# Minibinder variants against Fusibacter Prp

The target was the ribosomal-processing cysteine protease Prp from Fusibacter.

Target sequence: MIKVIFATARNHFSGIKVTGHAYSDEPGRDLVCAAVSTLSQTLLNAIEVVGKIPEEEMLCQVEKGYLKFSIDSKWQSDSLDLVFKTILIGIEGIERTYPEYVKHIIKEVHEDVENF

Starting binder sequence: GNSGFSMSIEDLEQLFTAAYTVIRLAAEHASGEFTEEQREEIEDAMDYARDKFNEVIAPRREGGEETVTEEDVQKVLDLIISLLELLRRIRRRQ

Modelled complex:
């Protein structure tokens, strides 16, 4: 199961976590993993560009089958929300086809924007 | 045969459109940092990717199909990755 968590704080998107997208021996599942990874890469690149966020403030953890990214509240904006929402629509499309392989949630974070 | 893969044309369109729209938005936000030549290069690549995406799905629609093949999906993912690589390369100033 690929799990995609979009984090929100202070009425704005603040991050994304993707887990379970590691390699599988099932060919169709590998392609679903590739699709989710591609949308995640698109999101991270666009957040950096649209937000004009310095590379050292792109708080990203990447390991095999695990991606977690968050932004400090000073970078949150309506423009970044549009980027997050658009990628979320793409994830929803994959989930609609492969509900046994992909699930997403949106989680409101109140204390530590990195704790989700 | 059917390997259990069954992404719909609609879902592949939704995936491509989401990525394409976000990349276009990023390019527009960064356009002031680009030369005229770089802006034209990005626009040409975006047009090429859209045209190639349509070439992937057109045979499926004309054949009355509702789903795409794994090969179709991989081609579309490659188009998106190529756009991302181009944008990163131009922003890094080579």
């Amino acid at each position: 199961m690929i799990k995609v968590i979009f984090a929100t704080a202070r009425n704005h998107f603040s991050g994304i976590k993707v887990t379970g997208h590691a390699y599988s021996d099932e060919p169709g599942r590998d392609l679903v993993c590739a699709a989710v990874s591609t949308l995640s890469q698109t999101l991270l690149n666009a957040i950096e560009v649209v937000g004009k966020i310095p590379e050292e403030e792109m708080l990203c953890q990447v390991e095999k089958g695990y991606l977690k990214f968050s932004i400090d509240s000073k970078w949150q904006s309506d423009s970044l929300d549009l980027v997050f929402k658009t990628i979320l629509i793409g994830i929803e499309g994959i989930e609609r086809t492969y509900p046994e392989y992909v699930k997403h949630i949106i989680k409101e974070v109140h204390e530590d924007v990195e704790n989700f | 045969g059917n390997s259990g893969f069954s992404m719909s044309i609609e879902d592949l369109e939704q995936l491509f459109t989401a990525a394409y729209t976000v990349i276009r938005l990023a390019a527009e936000h960064a356009s002031g940092e680009f030369t005229e030549e770089q802006r034209e290069e990005i626009e040409d690549a975006m047009d090429y990717a859209r045209d190639k995406f349509n070439e992937v799905i057109a045979p499926r629609r004309e054949g009355g199909e509702e789903t795409v093949t794994e090969e179709d999906v991989q081609k579309v993912l490659d188009l998106i990755i190529s756009l991302l690589e181009l944008l990163r390369r131009i922003r890094r100033r080579q």

Every structure and outcome here reflects a prediction model's view of the interface, and none was measured in a lab.

## 1. D11->A

Once D11->A was made in the binder's first helix, the predicted interaction with the target was strengthened. The aspartate had formed a salt bridge with target R96 and a hydrogen bond to T97, whereas the alanine simply rested against T97. Elsewhere, binder F5 lost touch with target Y98, and binder Q14 with target I89.

These losses did not explain the gain. Possibly a small, helix-favoring residue fitted here better than a carboxylate, which is costly to strip of water. This variant became the incumbent, the best design so far and the basis for further substitutions.

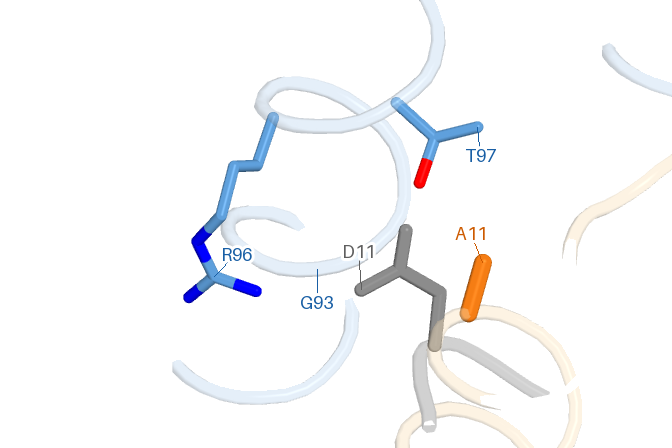
D11->A beside target G93, R96 and T97, with the old side chain in gray, the new one in orange and target residues in blue. The close-ups each come from a single predicted structure, whose polar contacts are dashed; only those that persist from model to model count as bonds in the text.

## 2. M7->P

M7->P, in the binder's N-terminal loop, likely left complex formation unaffected. The methionine had leaned on target Y98 and made a backbone hydrogen bond to it. The proline only grazed target L31 and Y98, while binder F5 picked up contacts with L31, V32 and Y98. The shift at F5 may have offset what was lost. The incumbent kept M7.

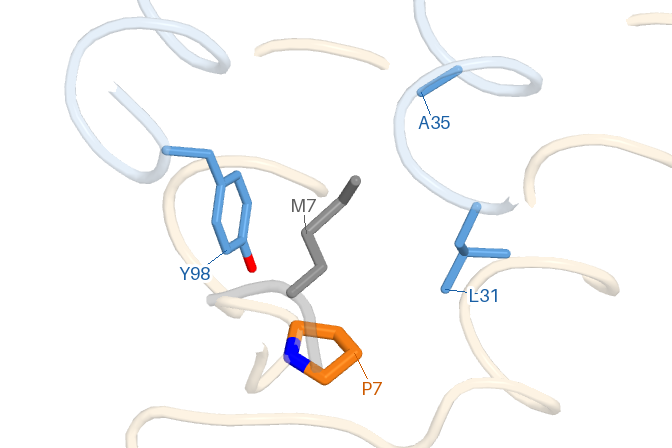
M7->P near target L31, A35 and Y98.

## 3. Q14->I

Compared with the incumbent, the binder carrying Q14->I in helix 1 showed essentially no change in predicted affinity. The glutamine's hydrogen bond to target R96 gave way to nonpolar contacts with target I89 and G93. Binder F5 also gained contacts with target L31 and Y98, and binder R91 formed a salt bridge with target E48. Polar bonding and hydrophobic contact seemed about equally useful at position 14, and Q14 stayed.

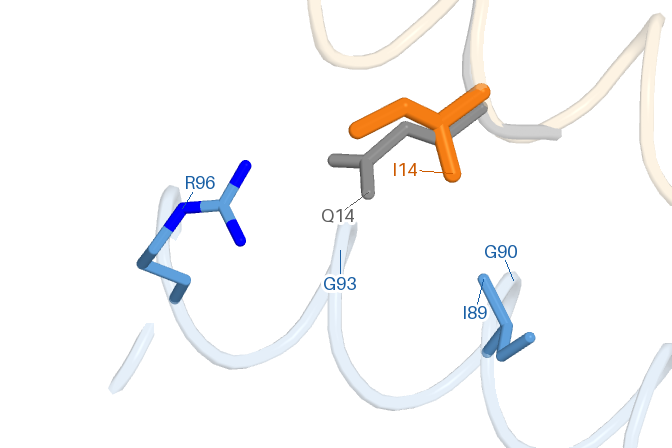
Q14->I with target I89, G90, G93 and R96.

## 4. A11->Y

Predicted affinity for the A11->Y variant went down sharply. Where the helix 1 alanine had touched only target T97, the tyrosine reached A35, I94, T97 and Y98. Binder M7 gained a contact with target L31, and binder R88 a hydrogen bond to target N45. However, the hydrogen bonds from binder M7 to target Y98 and from binder Q14 to target R96 disappeared, as did the contact between binder F5 and target Y101.

The large ring probably made room for itself by disturbing its neighbors, so its wider reach brought no benefit. A11 was retained.

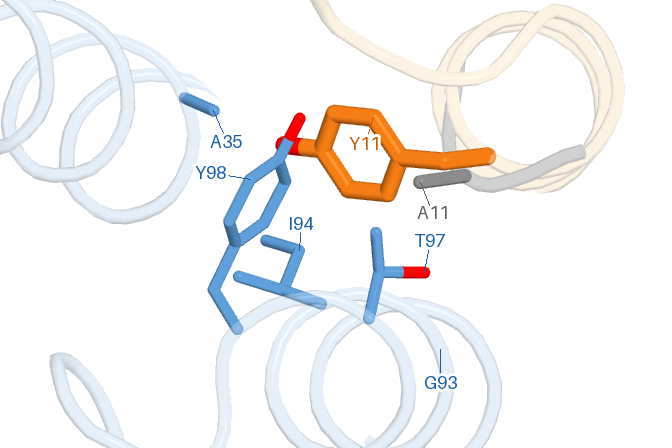
A11->Y among target A35, G93, I94, T97 and Y98.

## 5. H29->I

With H29->I in helix 1, the modelled interaction with the target was undermined. Both side chains lay against target V50, but the salt bridge between binder E33, one turn along, and target K52 was lost. The branched isoleucine may have sat less comfortably than the flat histidine ring, though the contacts did not establish a cause. The incumbent was unchanged.

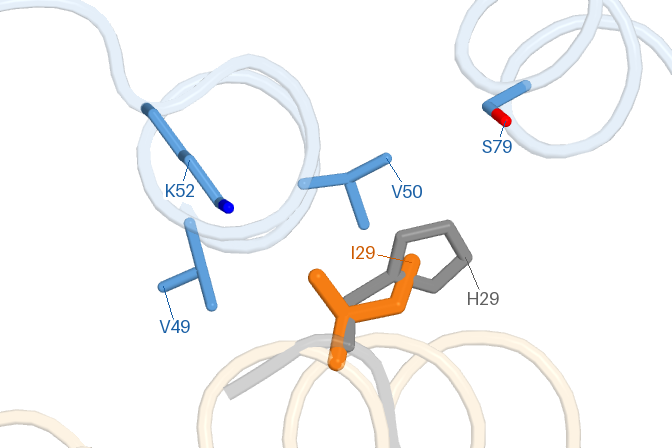
H29->I near target V49, V50, K52 and S79.

## 6. A11->H

A11->H likely disfavored complex formation. The histidine kept the alanine's contact with target T97, added a hydrogen bond to it and reached target G93. A salt bridge also appeared between binder R91 and target E48.

Aspartate, histidine and tyrosine had now all fared worse than alanine at this helix 1 position, and the bulkiest suffered a large drop. This suggested a tight spot where small size mattered more than additional bonds. Alanine stayed.

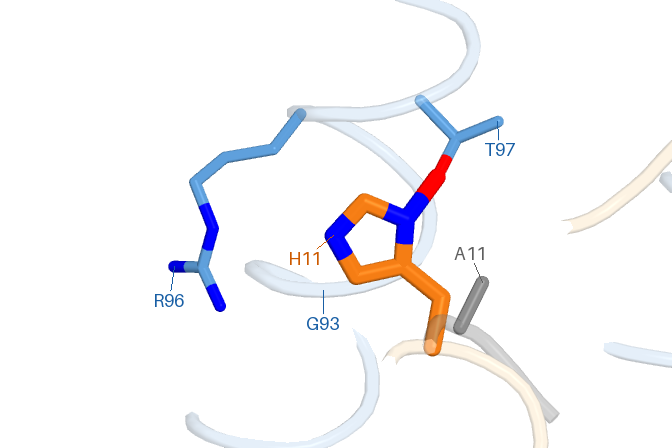
A11->H beside target G93, R96 and T97.

## 7. A26->S

Relative to the incumbent, the binder with A26->S in helix 1 had about the same computed affinity. The alanine had nestled against target A46 and V49, and the serine retained only V49. Serine was presumably small enough to be tolerated, although its hydroxyl found no partner on this nonpolar patch. The substitution was not carried forward.

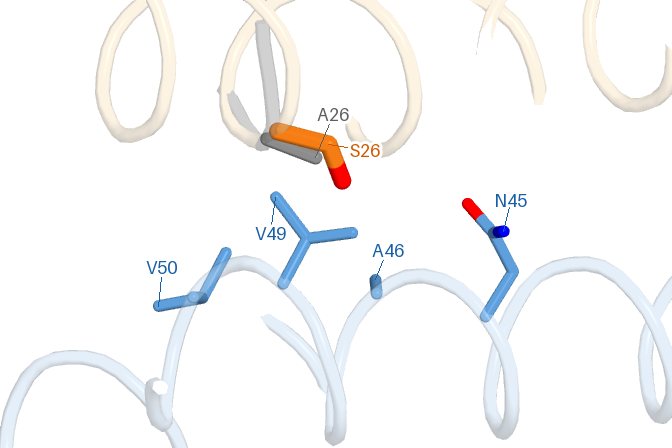
A26->S facing target N45, A46, V49 and V50.

## 8. L87->I

Predicted affinity for the L87->I variant stayed about the same. This helix 3 leucine had only brushed target N45 and V49, and the isoleucine made no consistent contact with the target. At the other end of the interface, binder F5 gained a contact with target Y98. Position 87 appeared too peripheral for a swap between isomers to matter, and L87 remained.

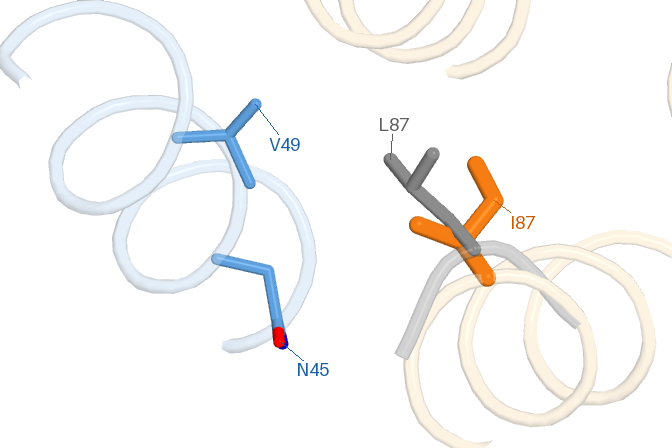
L87->I near target N45 and V49.

## 9. S8->P

Once S8->P was introduced in the loop leading into helix 1, the predicted interaction grew stronger. The serine's hydrogen bond to target T97 was replaced by the proline ring lying against that residue. Binder F5 gained target L31 and lost Y101, binder L15 gained target I94, and the backbone hydrogen bond from binder M7 to target Y98 was lost.

Proline restricts backbone motion, so it may have held the loop in a useful shape while offering a nonpolar surface to T97. The variant, carrying A11 and P8, became the incumbent.

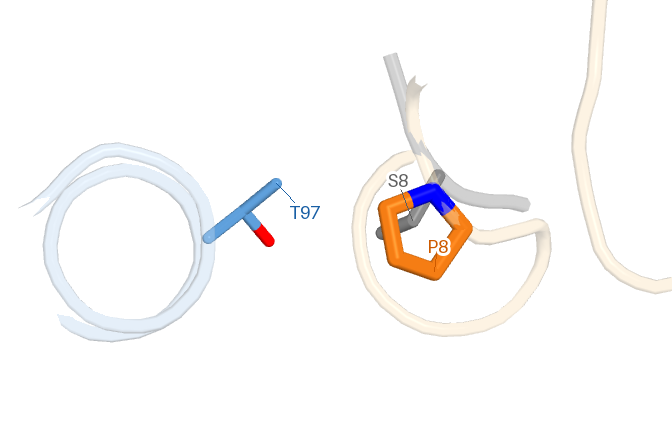
S8->P next to target T97.

## 10. Q74->Y

Q74->Y, in the binder's third helix, likely favored complex formation. The glutamine had made only glancing contact with target L31, whereas the tyrosine settled against it, with no other contact changes. An aromatic face can shield a leucine from water better than a polar amide can, which plausibly accounted for the gain. Y74 joined A11 and P8 in the incumbent.

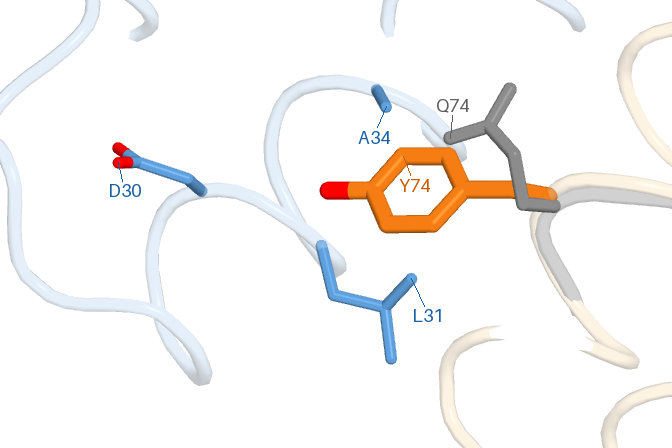
Q74->Y with target D30, L31 and A34.

## 11. I80->R

In comparison to the incumbent, the binder carrying I80->R in helix 3 showed a large loss of predicted affinity. The isoleucine had sat against target T38, and the arginine kept that contact and added a hydrogen bond to it. Binder R88 also bonded to target N45. However, three binder residues lost their target partners: L15 lost I94, I23 lost T42 and I81 lost T38.

With losses on both helices, the long, charged side chain seemed to have unsettled the way the binder sat on the target. I80 was kept.

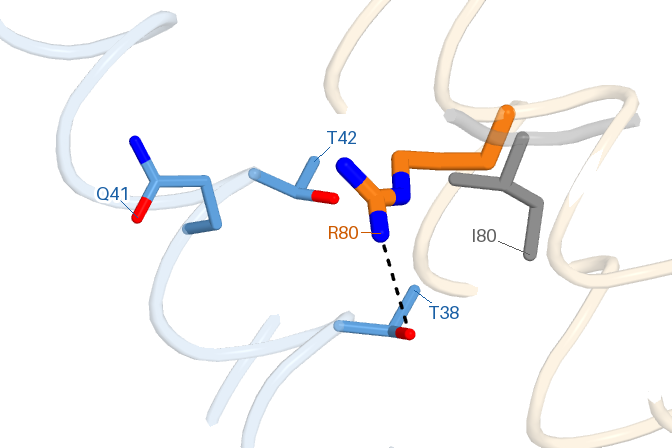
I80->R beside target T38, Q41 and T42.

## 12. V22->S

Predicted affinity for the V22->S variant fell steeply. In the middle of helix 1, the valine had fitted among target T42, V83, T86 and I87. The serine was only loosely in touch with these residues and A46. It probably left a largely nonpolar pocket underfilled and placed a hydroxyl there without a good partner. The incumbent retained V22.

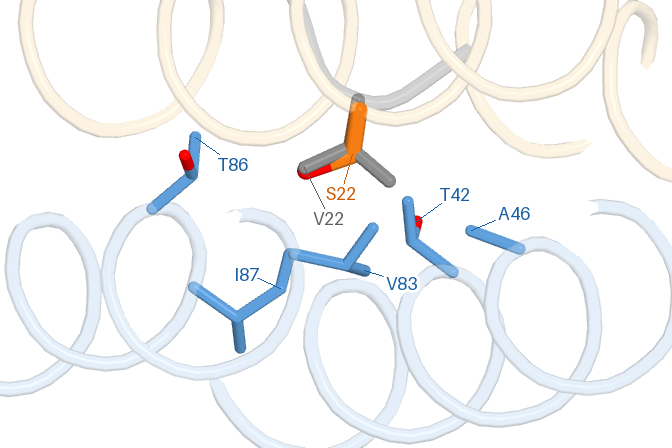
V22->S among target T42, A46, V83, T86 and I87.

## 13. L15->A

When L15->A was made in helix 1, the computed interaction was weakened. The leucine had reached target A35, L39 and I94, while the alanine just skimmed L39 and G90. Binder Y74 gained a contact with target A34, and binder L84 lost one with target N45. A methyl group was apparently too short to fill this hydrophobic recess, and L15 stayed.

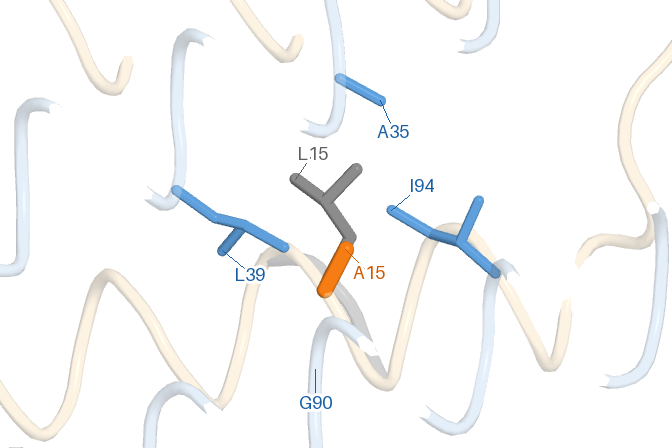
L15->A facing target A35, L39, G90 and I94.

## 14. L84->N

L84->N, in helix 3, was predicted to favor complex formation. The leucine had spread across target Q41, T42 and N45, all polar residues. The asparagine touched only T42, but formed a hydrogen bond with it. Binder R91 gained a salt bridge with target E48, and binder I81 lost its contact with target T38.

A compact amide probably matched this polar stretch better than a hydrocarbon side chain did. N84 was carried forward in the incumbent with A11, P8 and Y74.

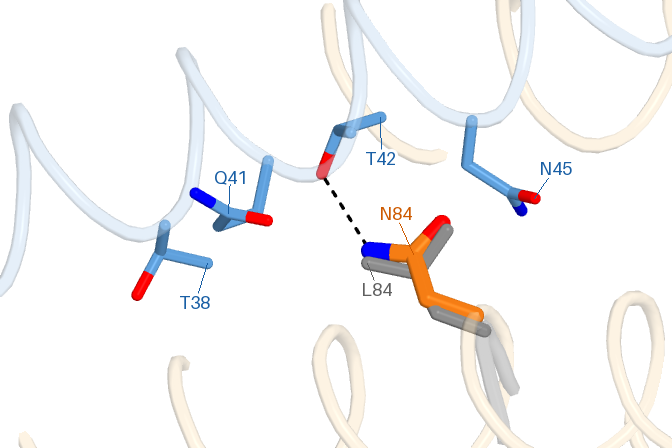
L84->N beside target T38, Q41, T42 and N45.

## 15. L25->I

Against the incumbent, the binder carrying L25->I in helix 1 showed no real change in expected affinity. Either side chain rested on target L82, suggesting that this contact could accept both nonpolar shapes. The salt bridge between binder R91 and target E48 dropped out at no evident cost. The substitution was not adopted.

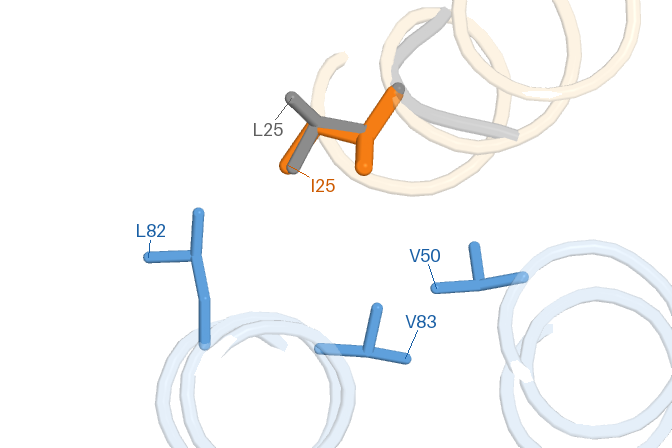
L25->I near target V50, L82 and V83.

## 16. T21->Y

Predicted affinity for the T21->Y variant held roughly steady. In helix 1, the tyrosine contacted target T86 just as the threonine had, and the salt bridge from binder R91 to target E48 was again lost. The position apparently had room for a ring but offered it no further partners. T21 remained.

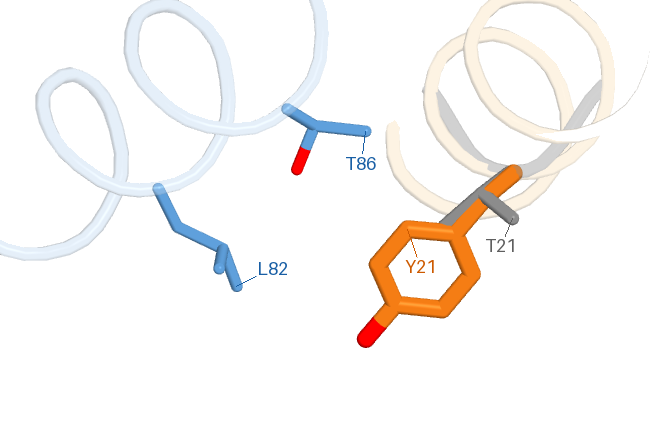
T21->Y with target L82 and T86.

## 17. E33->K

Once E33->K was made at the far end of helix 1, the predicted interaction was preserved much as in the incumbent. The glutamate's salt bridge with target K52 vanished, and the lysine found no lasting target contact. That ion pair was probably exposed to water and contributed little, so its loss alone was unlikely to explain the earlier result for H29->I. The incumbent kept E33.

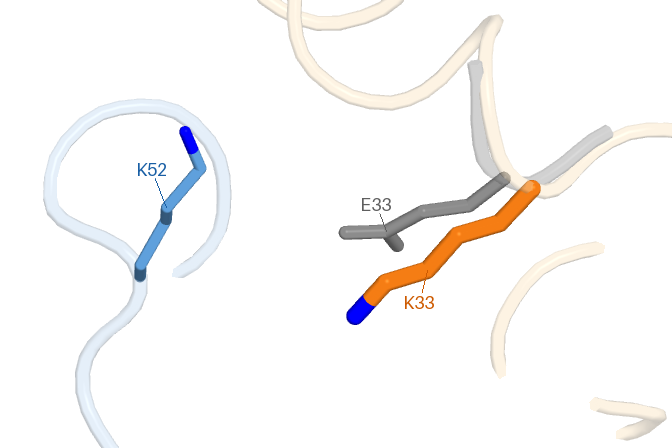
E33->K near target K52.

## The final design

The best design overall combined S8->P, D11->A, Q74->Y and L84->N. Its interface was modelled with confidence, and it was predicted to bind far better than the starting design.

Final binder sequence: GNSGFSMPIEALEQLFTAAYTVIRLAAEHASGEFTEEQREEIEDAMDYARDKFNEVIAPRREGGEETVTEEDVYKVLDLIISLNELLRRIRRRQ

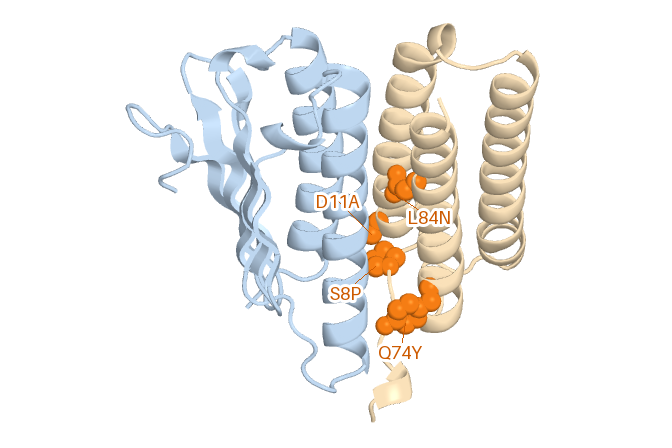
The whole final complex, with the target in pale blue, the binder in pale orange and the side chains that differ from the start as orange spheres.

## What the predictions favored against Prp

The predictions favored a nonpolar core on binder helices 1 and 3: V22 in the pocket formed by target T42, V83, T86 and I87, L15 reaching target L39, and I80 against target T38. Serine at 22, alanine at 15 and arginine at 80 were all changes to avoid. Binder L77 also covered target A34, A35 and T38, but was never varied.

Around that core, the models preferred a small residue at binder position 11 and proline at 8, both near target T97. They also favored tyrosine at 74 over target L31, asparagine at 84 bonded to target T42, and histidine over isoleucine at 29 beside target V50. Rings at 11 were disfavored even though they touched more of the target.

Binder positions 7, 14, 21, 25, 26, 33 and 87 each tolerated the one alternative tried. Salt bridges to target R96, K52 and E48 appeared dispensable, and matching each side chain's size and polarity to the surface it faced seemed to matter more than adding contacts.